Side-chain substitutions in a minibinder against a sea cucumber glutathione transferase

Target, glutathione transferase from Aspidochirotida: MRPMHSKEQDLVLGFKCQEQAQIDVIYETLIELLTPLYPIYAEKDEEKKNEMLKKFKDENVEETLKNIETLWESNNKCGDYLVGDKISLADIFFFTYVNDILTRFLPDFNLDGHPKLKALVERVAAKPPIEKWLKERPVTER

Starting binder, 64 residues: MMEELLEEFKEEMKEEGLSEEDQKKMMKIFRKYLKKIMKGPPFSWIFNFVRRFMKAFILLVKEQ

Here is the predicted structure of the unmutated complex.
């Protein structure tokens, strides 16, 4: 039958080598989405900055979201979390990227066009320690 | 800069009561992932994003 897995050895992470590689791929994909923001952040011309932000939203963000969804389907057929059957660093990094980075640079950003990713972000936000942490922190503006 | 963030992370894990074994595993993971982020420019919004990401991760590991 199925071999005995050493789930207890990785209780903090709890992921097999292949699943850890899948987490790494998600992380790498999202890290690449930081790079276009460096010149946008430095741009002093507001009209040019707005053009760069529109391109960032329509091209870089949209392509990245589609890539994440493709990886998610390949990883576990779009289960509750991006990798395996439980929350991982991939979900936490995506959650934080959406809530901190994308809302900072794109104030009208939403995930309505990506309902599964929207539900994922809401699922992470609803975790009790996250929900408590978010309520206890002041609202942060730019 | 990276070492200062890692020191903050280590102290937060102790305050949250993670075992020493879990702290070692998480420090190894964070060193791996922080190296990539820290290759970019040292903007303050990146550091704040990293702090929030690390905090969320610690809170969810403790829950498990």

The site was largely helical, with a hydrophobic stretch running from target L89 and F93 to Y38 and F105. Binder helix 3 lay along it, presenting W45, F49, F53 and F57, and reached target D100 and W133 through R52. Binder helix 2 met the target's Y27 and acidic D24 and E28. All structures and binding outcomes here were computed, not measured.

I46L was predicted to be harmless. Leucine kept the packing against target Y38 and added L34, suggesting that either aliphatic shape suited this patch. The starting design remained the current lead.

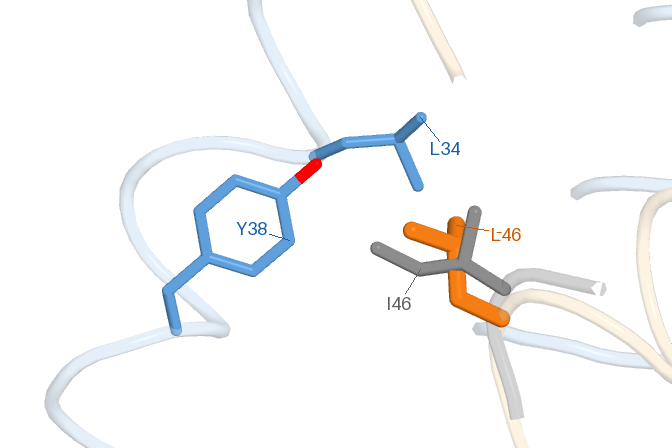
I46L beside target L34 and Y38, with the old side chain gray, the new one orange and target residues blue. Dashes in these pictures mark polar contacts in a single prediction; the text goes by what most predictions agree on, which may be fewer bonds.

I46D+R52Y+E63D was predicted to weaken binding greatly. The binder shifted, and its W45 lost target L37 and Y38. Aspartate 46 also left Y38, tyrosine 52 kept W133 without the salt bridge to D100, and aspartate 63 had no steady partner. A charge beside a hydrophobic patch was a plausible cause, though not an isolated one.

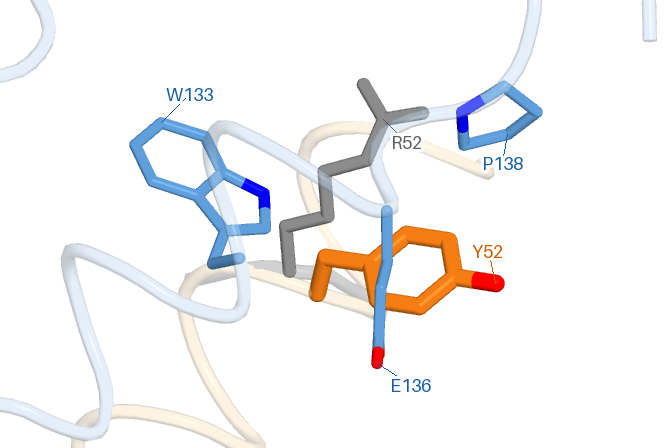
R52Y near target W133, E136 and P138, with the old binder laid onto the new pose.

I29L+R52Q+K55R left predicted binding about unchanged and was not kept. Glutamine 52 gave up the salt bridge to target D100 but hydrogen-bonded to R137, possibly offsetting the loss by removing a repulsion. Arginine 55 lay against target W133 as lysine had, and position 29 stayed peripheral.

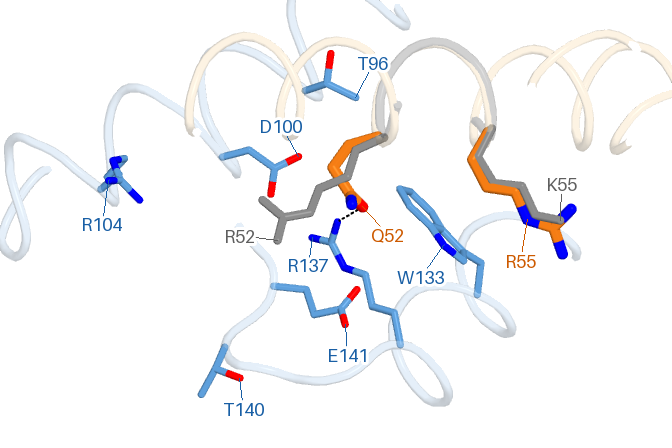
R52Q and K55R with target D100, W133 and R137.

The calculation disfavored I37W. Tryptophan retained target Y27 and I31 and reached F93, but binder K36 lost its packing on target E28, and binder F53 lost target T96. The bulky ring may have unsettled neighboring contacts.

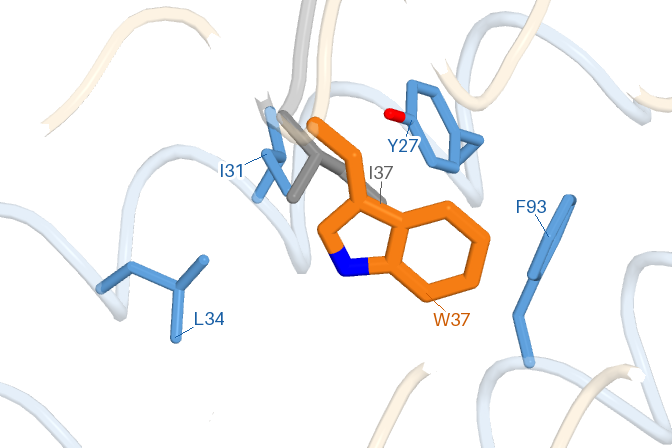
I37W among target Y27, I31, L34 and F93.

R52Y alone was predicted to strengthen binding and became the current lead. Arginine had paired with target D100 but sat close to positive R137. Tyrosine packed against both, along with F95, T96, N99 and W133, and binder F49 gained a backbone hydrogen bond to D100. A broad, neutral ring apparently suited this mixed surface better. The earlier setback with R52Y therefore probably came from its companion substitutions.

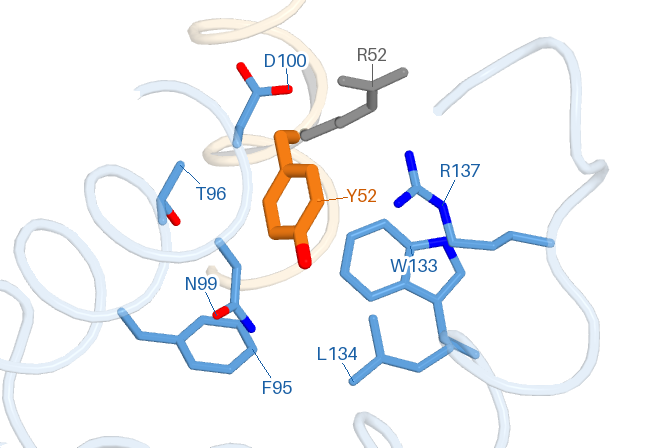
R52Y with target F95, T96, N99, D100, W133 and R137.

K25L+K32I+A56H was predicted to be harmful. Leucine 25 traded target V12 for E8, and isoleucine 32 forfeited the salt bridge to D24. Histidine 56 reached further than alanine, hydrogen-bonding to target T96, while binder Y52 lost target F95. Either the lost charge pair or crowding near Y52 could have contributed.

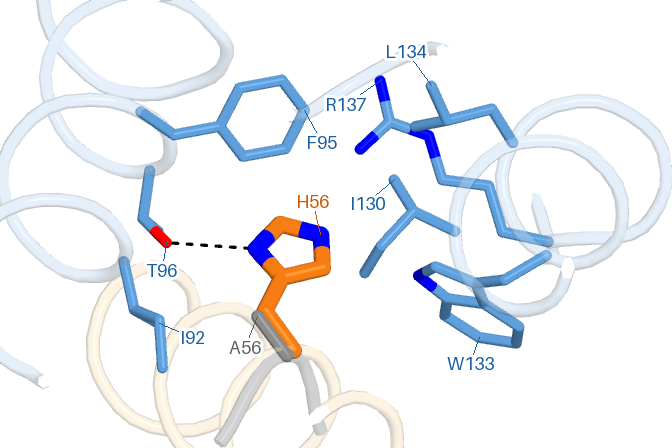
A56H near target F95, T96, I130 and W133.

K55F was predicted to weaken binding. Phenylalanine packed on target W133 just as lysine had, and binder Y33 exchanged its hydrogen bond to target Q20 for packing on L89. A cation may suit the tryptophan ring better, although the contacts gave no clear explanation.

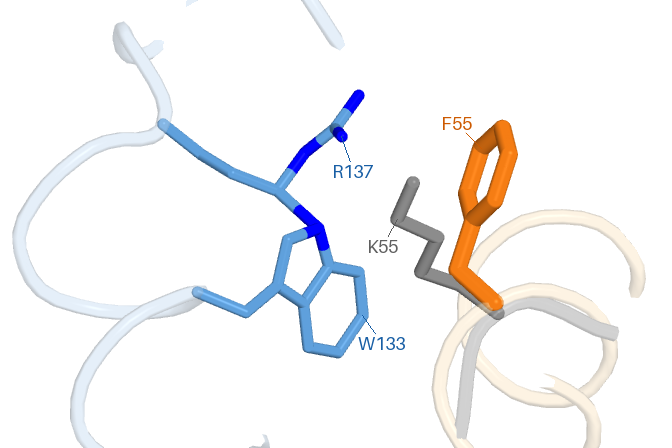
K55F beside target W133 and R137.

K25Y+W45M+Y52G was disfavored by the calculation. Tyrosine 25 moved from target V12 to H5 and L13. Methionine 45 stayed among target L37, Y38, Y41 and F105 but no longer packed on I101, and glycine 52 only grazed the surface that tyrosine had covered. Removing two large rings probably cost packing, though their shares could not be separated.

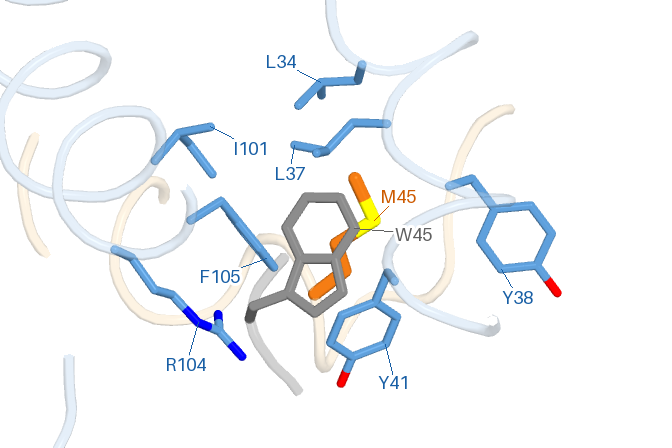
W45M among target L37, Y38, Y41, I101 and F105.

Weaker binding was predicted for K36Y+Y52R+Q64H. Tyrosine 36 packed on target Y27 at the expense of the salt bridge to E28, and position 64 remained marginal. Arginine 52 recovered its pairing with target D100, but again lay near R137 and covered less surface, consistent with the earlier preference for tyrosine.

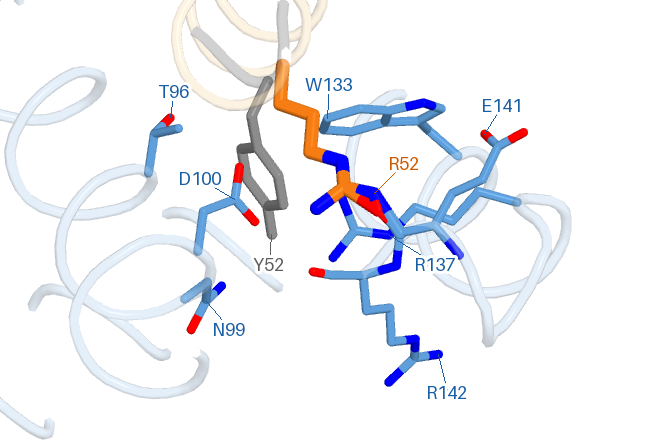
Y52R with target D100, W133 and R137.

Y33H+K36Q+E63D made little predicted difference, and the current lead stood. Histidine 33 lost the hydrogen bonds to target Q20 and D24 but held Y27. Glutamine 36 replaced the salt bridge to target E28 with a hydrogen bond, and aspartate 63 kept P129. This tolerance of E63D pointed further toward I46D as the cause of the earlier shift.

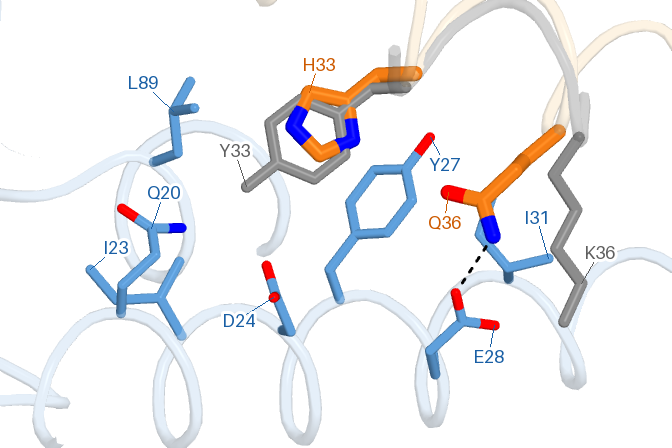
Y33H and K36Q near target Q20, D24, Y27 and E28.

F53V+L59S+E63I was predicted to be harmful. Valine 53 kept target F93 and T96 but lost L89 and I92, while serine 59 lost I130 and W133. Isoleucine 63 added target K127. Thinner hydrophobic packing may have been responsible, but no single position could be blamed.

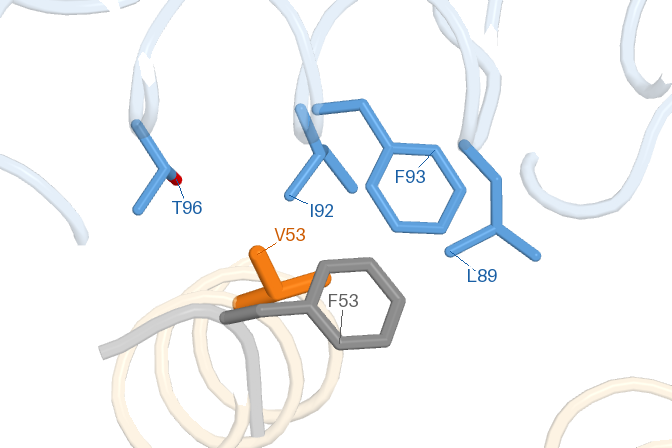
F53V with target L89, I92, F93 and T96.

The calculation disfavored W45F+N48F+Y52H. Phenylalanine 45 kept all of tryptophan's partners, and phenylalanine 48 newly packed on target D100, R104 and E141, charged neighbors for a nonpolar ring. Histidine 52 hydrogen-bonded to target D100 and R137 but lost F95, T96 and N99, so the new polar contacts may have come at the cost of coverage.

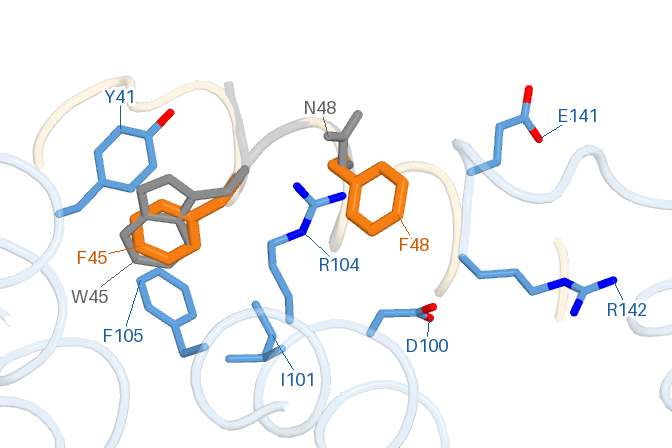
W45F and N48F near target Y41, D100, R104, F105 and E141.

Y33R was predicted to be harmless and was not adopted. Arginine lost the hydrogen bond to target Q20, kept Y27 and formed a salt bridge with D24, while binder K32 lost its own bridge to that aspartate. One charge pair seemed simply to replace another.

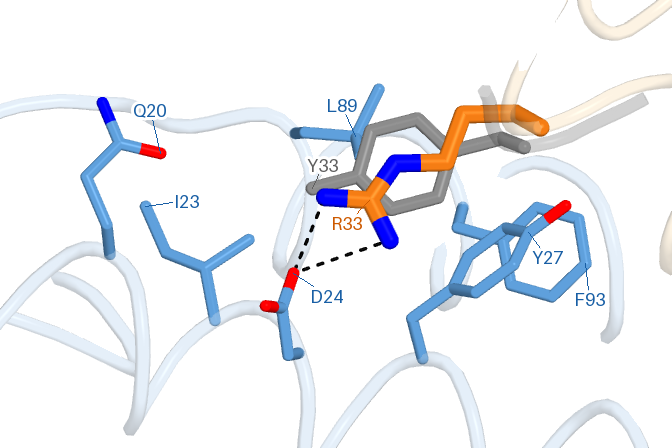
Y33R with target Q20, D24, Y27 and L89.

Y52H alone was predicted to weaken binding. Histidine hydrogen-bonded to target D100 and stayed on W133, but no longer packed on F95, T96, N99 or R137. Binder F49 also lost its backbone hydrogen bond. Tyrosine's greater reach appeared to be worth more than histidine's polar contact.

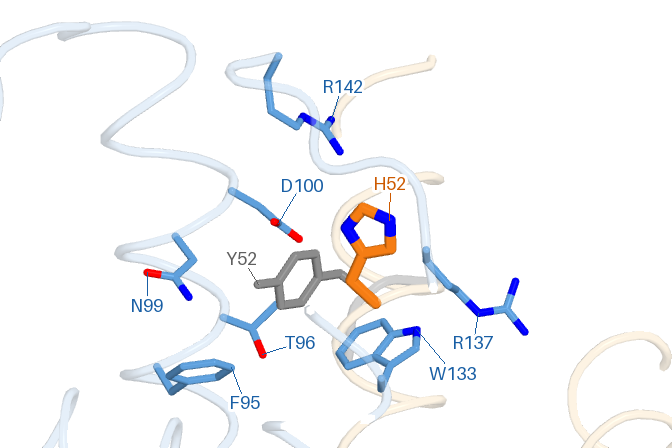
Y52H with target F95, T96, N99, D100, W133 and R137.

K36M+G40R+F53S was favored by the calculation and became the current lead. Methionine 36 gave up the salt bridge to target E28 but packed on Y27 and E28. In the loop, where glycine had hardly reached the target, arginine 40 formed a salt bridge with target E32 and a hydrogen bond to T35. Serine 53 lost target L89 and I92 but hydrogen-bonded to T96, and binder M54 came against target F93. Binder Y52 lost target F95 and T96. The new polar contacts may have outweighed the lost packing, but the gain belonged to the set as a whole.

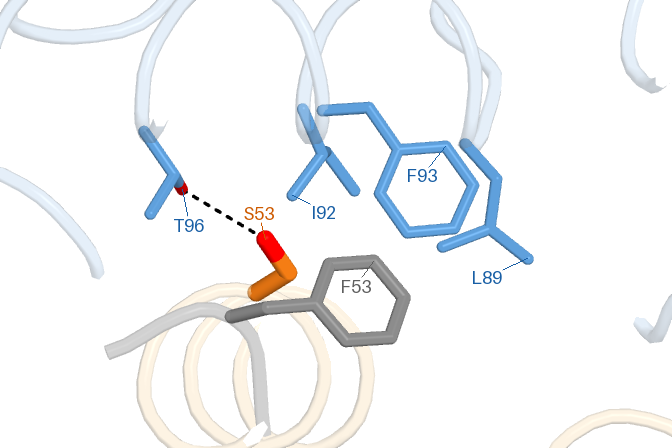
F53S with target L89, I92, F93 and T96.

I37M+S44P+L60V was predicted to be harmful. Methionine 37 added target L34 to I31, while the shorter valine 60 lost I92 and K127. Position 44 stayed marginal, but neighboring binder W45 lost target L37 and Y38. Proline may have altered the start of helix 3, though its effect was not isolated.

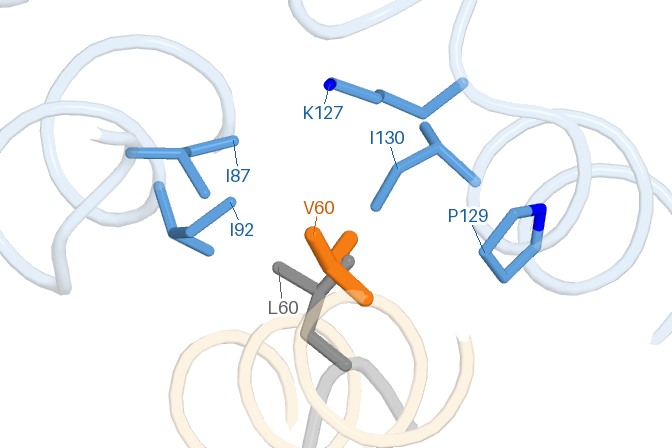
L60V near target I87, I92, K127 and I130.

The best design overall carried K36M+G40R+R52Y+F53S. It had a confidently modelled interface and was predicted to bind more strongly than the start.

Final binder: MMEELLEEFKEEMKEEGLSEEDQKKMMKIFRKYLKMIMKRPPFSWIFNFVRYSMKAFILLVKEQ

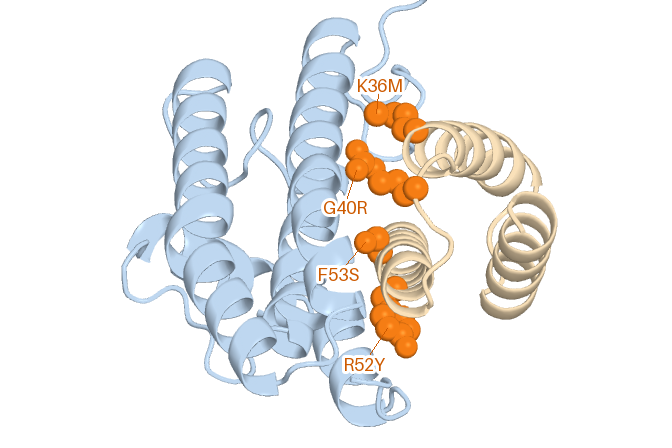
The final complex, with the target pale blue, the binder pale orange and side chains that differ from the start as orange spheres.

Against this target, the predictions favor a hydrophobic core along binder helix 3. W45 sat among target L37, Y38, Y41, I101 and F105, with an aliphatic residue at binder position 46, while F49 covered target F93, Y97 and I101. Binder F57 and L60 held the patch around target I92, though neither they nor F49 were varied alone. The clearest preference was for tyrosine at position 52, against target D100, W133 and R137, over arginine or histidine.

Around that core, the predictions favor side chains that complement the target's acidic edge: a positive residue at binder 32 or 33 for target D24 and, as a set, R40 for target E32 with M36 and S53. They argue against tryptophan at 37 and phenylalanine at 55 and, less certainly, against aspartate at 46, proline at 44, or smaller side chains at 45, 59 and 60.